Scientist: The target is the Gnk2-homologous domain of Arabidopsis cysteine-rich receptor-like protein kinase 8, and the binder is a nanobody.
Target: FYLNHDCPNRTTYSSNSTYSTNLKTLLSSFASRNASYSTGFQNIRAGQTPDRVTGLFLCRGDLSPEVCSNCVAFSVNESLTRCPNQREAVFYYEECILRYSHKNF
Starting binder: QVQLQESGGGLVQPGGSLRLSCAASGTIPFKGLAGWYRQAPGKERELVASISSDDRTLYAESVEGRFTISRDNVKNTLYLQMNSLKPEDTAMYYCRDLFTDSWGQGTQVTVSS
Where is the site?

Colleague: On the target's helical stretches T21–A31 and S69–T81, plus nearby loop residues including S32 and R33. Numbering is sequential along each chain, with no antibody scheme. All structures and binding outcomes here are predictions, and none is measured.

Scientist: Would one expect D55N/L98E to bind less well than the starting design?

Colleague: Yes, far weaker binding is expected. Originally, the binder's D55 in CDR2 hydrogen-bonds through its backbone to the target's R33, and L98 in CDR3 rests against the target's L80. The candidate has no reliable placement. A charge beside leucine may be costly, but either change could be responsible.

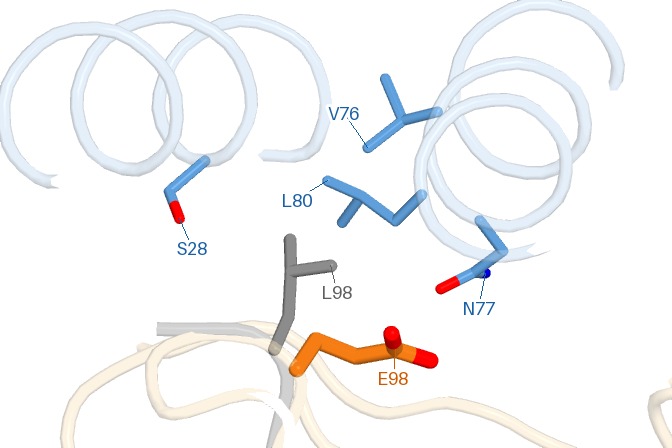
L98E near the target's V76, N77 and L80, with the old side chain gray, the new one orange and target residues blue. Dashes in these pictures mark polar contacts in a single prediction; the text counts only contacts that most of the models share.

Scientist: Would L33V/R56Y bind less well than the starting design?

Colleague: Yes, less well, by prediction. In CDR1, L33 lies against the target's A31 and N77, which the shorter valine only grazes. In CDR2, tyrosine keeps most of R56's contacts, including hydrogen bonds to the target's S69 and N70, but loses the bond to S69's backbone. Either loss could matter.

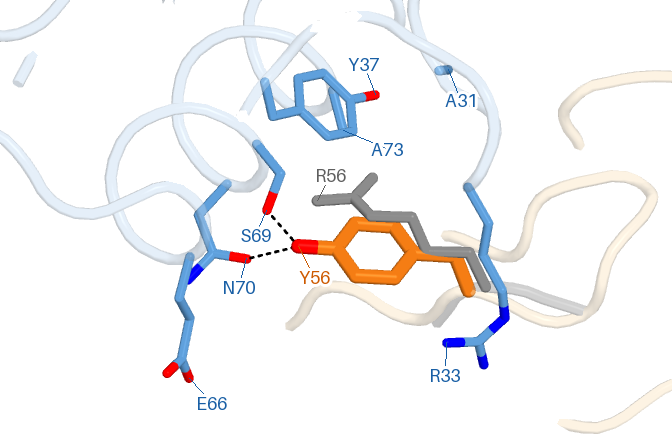
R56Y with the target's R33, S69 and N70.

Scientist: Does G32N leave binding better or worse?

Colleague: Neither; predicted binding is about equal. Glycine and asparagine alike just brush the target's S28 from CDR1. The binder's R56 gains a hydrogen bond to the backbone of the target's A31, without evident benefit. The starting design stays.

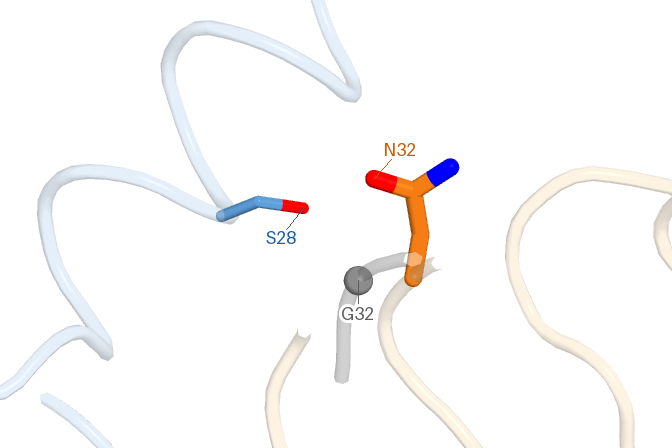
G32N beside the target's S28.

Scientist: Is D101N an upgrade?

Colleague: No, a large predicted downgrade, with no dependable docking. D101 in CDR3 hardly reaches the target's K24, so direct contact explains little. Its negative charge may attract that lysine or help shape the loop.

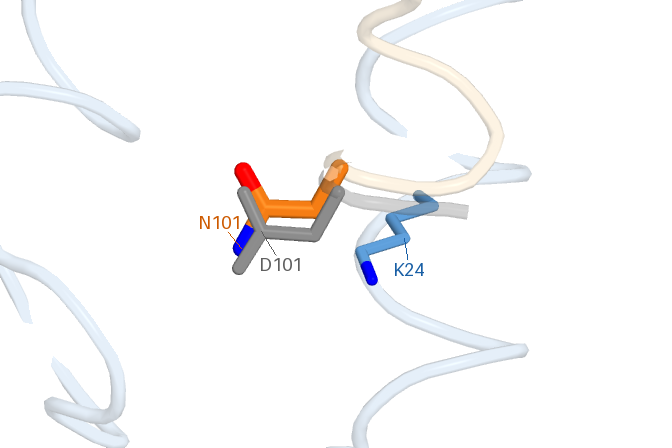
D101N beside the target's K24.

Scientist: After L98F, does the binder hold the target more or less tightly?

Colleague: More tightly, the predictions suggest. Leucine rests on the target's L80, whereas phenylalanine also reaches K24, L27 and V76, and the binder's framework W103 now meets the target's T81. The ring probably fills a largely nonpolar patch between the helices. This becomes the best design so far.

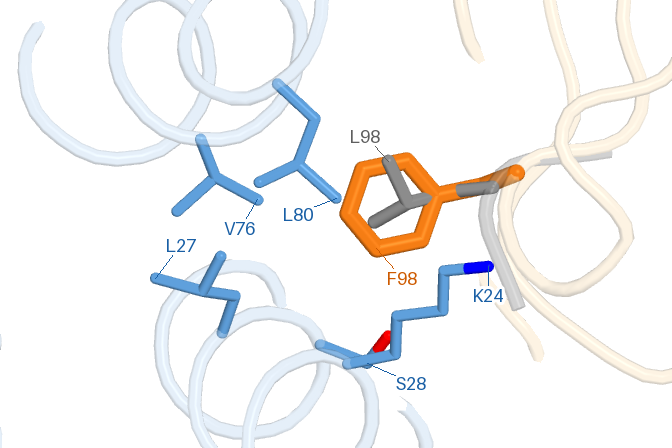
L98F among the target's K24, L27, V76 and L80.

Scientist: Does D54L gain or lose affinity against that design?

Colleague: It loses a great deal of predicted affinity. D54 in CDR2 nestles against the target's S32 and R33, hydrogen-bonding to R33 both through its own backbone and to the target's. With leucine, no convincing complex forms. This loop probably needs a small polar side chain opposite it.

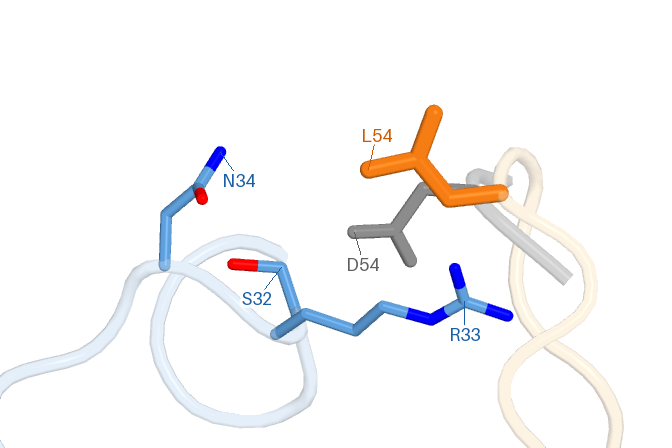
D54L overlaid on the earlier pose, near the target's S32, R33 and N34.

Scientist: Would one expect R56S to bind less well than the best design so far?

Colleague: Yes, much weaker binding is expected. R56 now lies along the target's R33 and S69 and hydrogen-bonds to its A31, Y37, S69 and N70. Serine bonds only to R33's backbone, and the binder's D55 loses its bond to R33. Serine seems too short to span loop and helix, which tyrosine could still do.

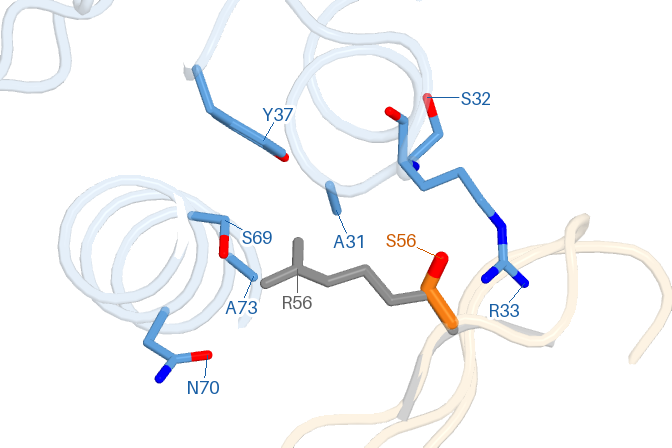
R56S with the target's A31, R33, Y37, S69 and N70.

Scientist: Would D54Y/D55Y bind less well?

Colleague: Yes, far less well in the prediction, with no trustworthy placement. Both aspartates hydrogen-bond to the target's R33. Bulky rings may distort this CDR2 turn, and they remove negative charge near that arginine, though their separate effects are unknown.

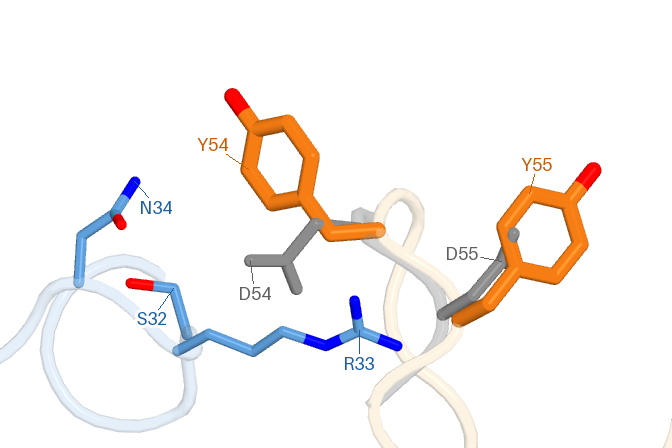
D54Y/D55Y overlaid on the earlier pose, near the target's S32, R33 and N34.

Scientist: Does L58K/F99Y leave binding better or worse?

Colleague: Much worse, as modelled, and the docking is uncertain. L58 in CDR2 covers the target's N70, A73 and F74. F99 in CDR3 lies against the target's K24 and T25, with a backbone hydrogen bond to K24. Lysine could suit that mostly nonpolar patch poorly, but this candidate can't separate the changes.

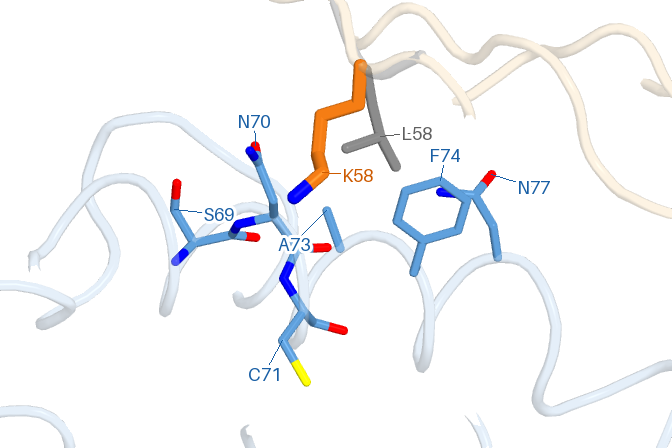
L58K overlaid on the earlier pose, near the target's N70, A73 and F74.

Scientist: Is D54F an upgrade?

Colleague: No, a steep predicted downgrade, without a credible bound arrangement. Like leucine and tyrosine, phenylalanine is larger than aspartate and uncharged, so it probably disrupts the polar fit against the target's S32 and R33.

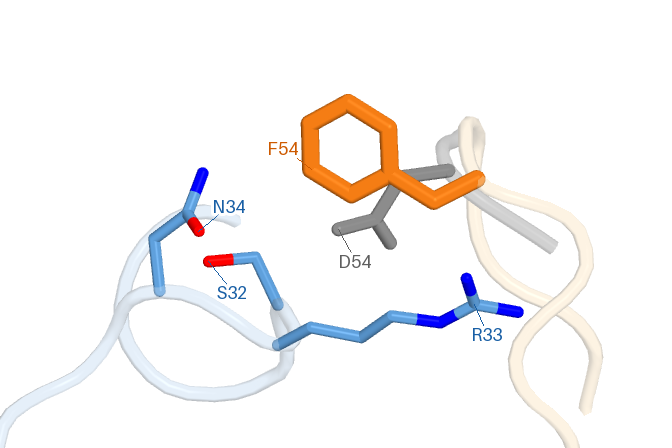
D54F overlaid on the earlier pose, near the target's S32, R33 and N34.

Scientist: After L58I/D101E, is binding tighter or looser?

Colleague: Tighter, by prediction. Isoleucine keeps contact with the target's A73 and F74 while giving up N70. Glutamate, longer than aspartate, lies against the target's K24 and forms a salt bridge with it. The binder's R96 loses its hydrogen bond to the backbone of the target's N77. The salt bridge is a plausible source of the gain, though neither change is isolated. Both join L98F in the best design so far.

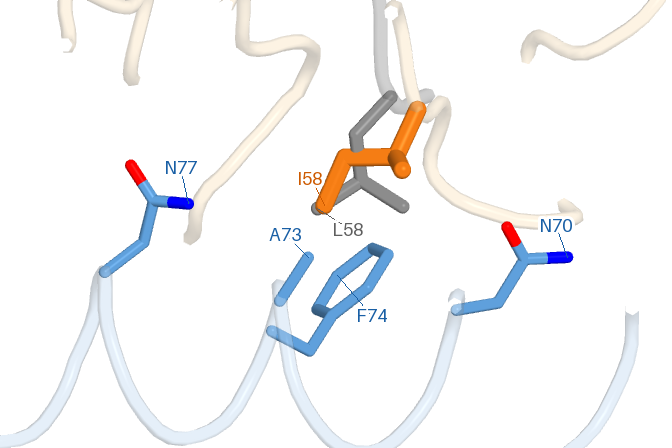
L58I with the target's N70, A73, F74 and N77.

Scientist: Does F98H gain or lose affinity against that design?

Colleague: Neither; predicted affinity is roughly conserved. Histidine gives up the target's K24, L27 and V76, keeps L80, and contacts N77 with a hydrogen bond. Elsewhere, the binder's Y37 meets the target's T81, its E44 forms a salt bridge with the target's R82, and its R96 bonds to L80's backbone. These gains may offset the lost packing. F98 stays.

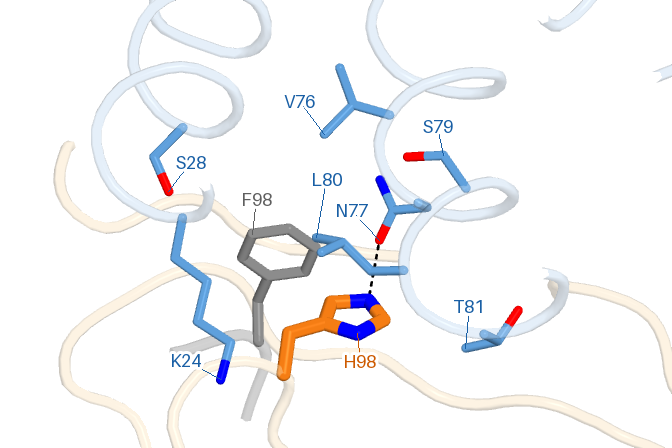
F98H with the target's K24, V76, N77 and L80.

Scientist: Would one expect Y59D/F99N to bind less well than the best design so far?

Colleague: Yes, far weaker binding is expected, with no settled placement. Y59 in CDR2 only skims the target's F74, while F99 covers the target's K24 and T25. Losing that ring may matter, but so may the new charge at 59.

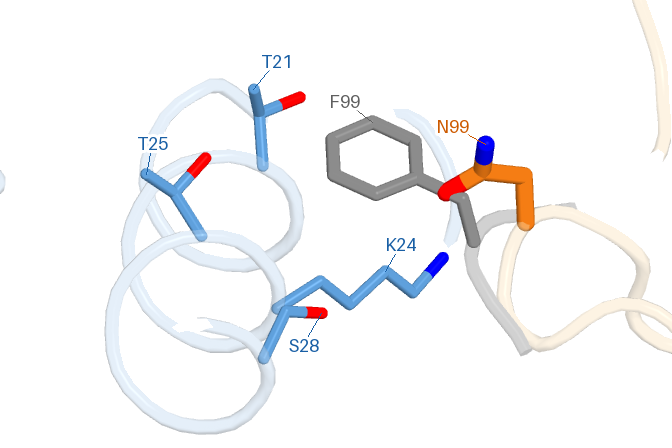
F99N overlaid on the earlier pose, near the target's T21, K24 and T25.

Scientist: Would I58K bind less well?

Colleague: Yes, far less well by prediction, and it docks unreliably. Isoleucine sits on the target's A73 and F74, where a charge is probably unwelcome. Lysine is harmful by itself here, so the earlier L58K/F99Y result says little about tyrosine at 99.

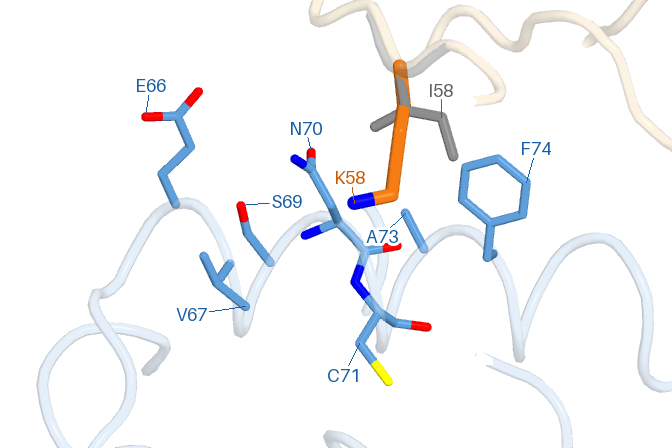
I58K overlaid on the earlier pose, near the target's N70, A73 and F74.

Scientist: Does Y59F/R96N leave binding better or worse?

Colleague: Worse, as modelled. Either ring at 59 just grazes the target's F74. R96 in CDR3 lightly touches the target's N77, L80 and T81, while asparagine keeps no lasting contact. Such faint contacts don't clearly explain the drop.

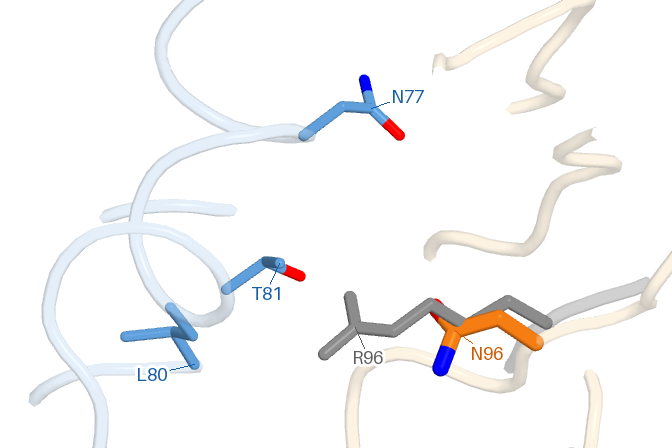
R96N near the target's N77, L80 and T81.

Scientist: Is G32S/F99W an upgrade?

Colleague: Yes, a predicted upgrade. Serine brushes the target's S28, where glycine now has no stable contact. Tryptophan keeps phenylalanine's contacts with the target's K24 and T25, including the backbone hydrogen bond, and extends to T21. The binder's R96 settles against the target's T81, while its L33 loses N77 and its R56 loses the bond to A31. The broader ring may explain the gain, but neither change is tested alone. Both are kept.

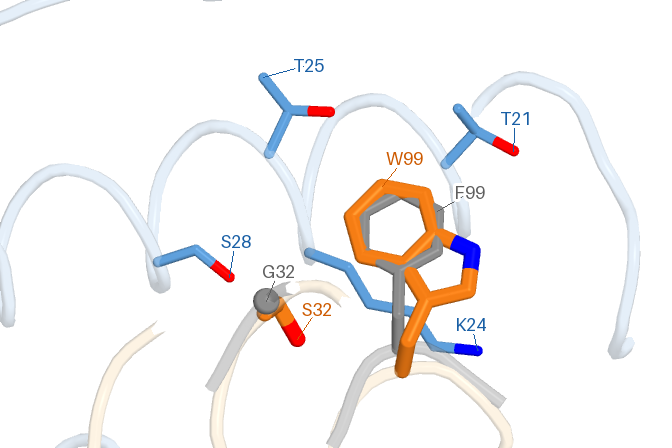
G32S/F99W with the target's T21, K24, T25 and S28.

Scientist: Which design is best overall?

Colleague: That one, carrying G32S/L58I/L98F/F99W/D101E. It is predicted to bind far better than the start, with a confidently modelled interface.
Final binder: QVQLQESGGGLVQPGGSLRLSCAASGTIPFKSLAGWYRQAPGKERELVASISSDDRTIYAESVEGRFTISRDNVKNTLYLQMNSLKPEDTAMYYCRDFWTESWGQGTQVTVSS

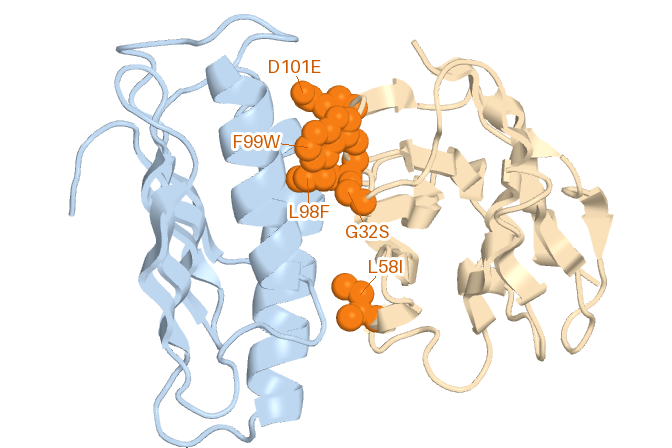
The final complex, with the target pale blue, the binder pale orange and side chains that differ from the start as orange spheres.

Scientist: What does this target want from a binder?

Colleague: In CDR2, the predictions favor aspartate at 54 against the target's S32 and R33, a long hydrogen-bonding arginine at 56 reaching S69 and N70, and an aliphatic side chain at 58 over A73 and F74. In CDR3, they favor a ring at 98, either phenylalanine or histidine, beside the target's L80, and an acid at 101 near K24. Glutamate at 101 and tryptophan at 99, covering the target's T21, K24 and T25, both appear in improved pairs.

The binder's Y37 and S50 hydrogen-bond to the target's N77, and its L47 lies against F74, N77 and E78, though none of these is varied. Binder position 32 looks tolerant. The predictions argue against bulky hydrophobic residues at 54, a short side chain at 56, lysine at 58 and removing the charge at 101.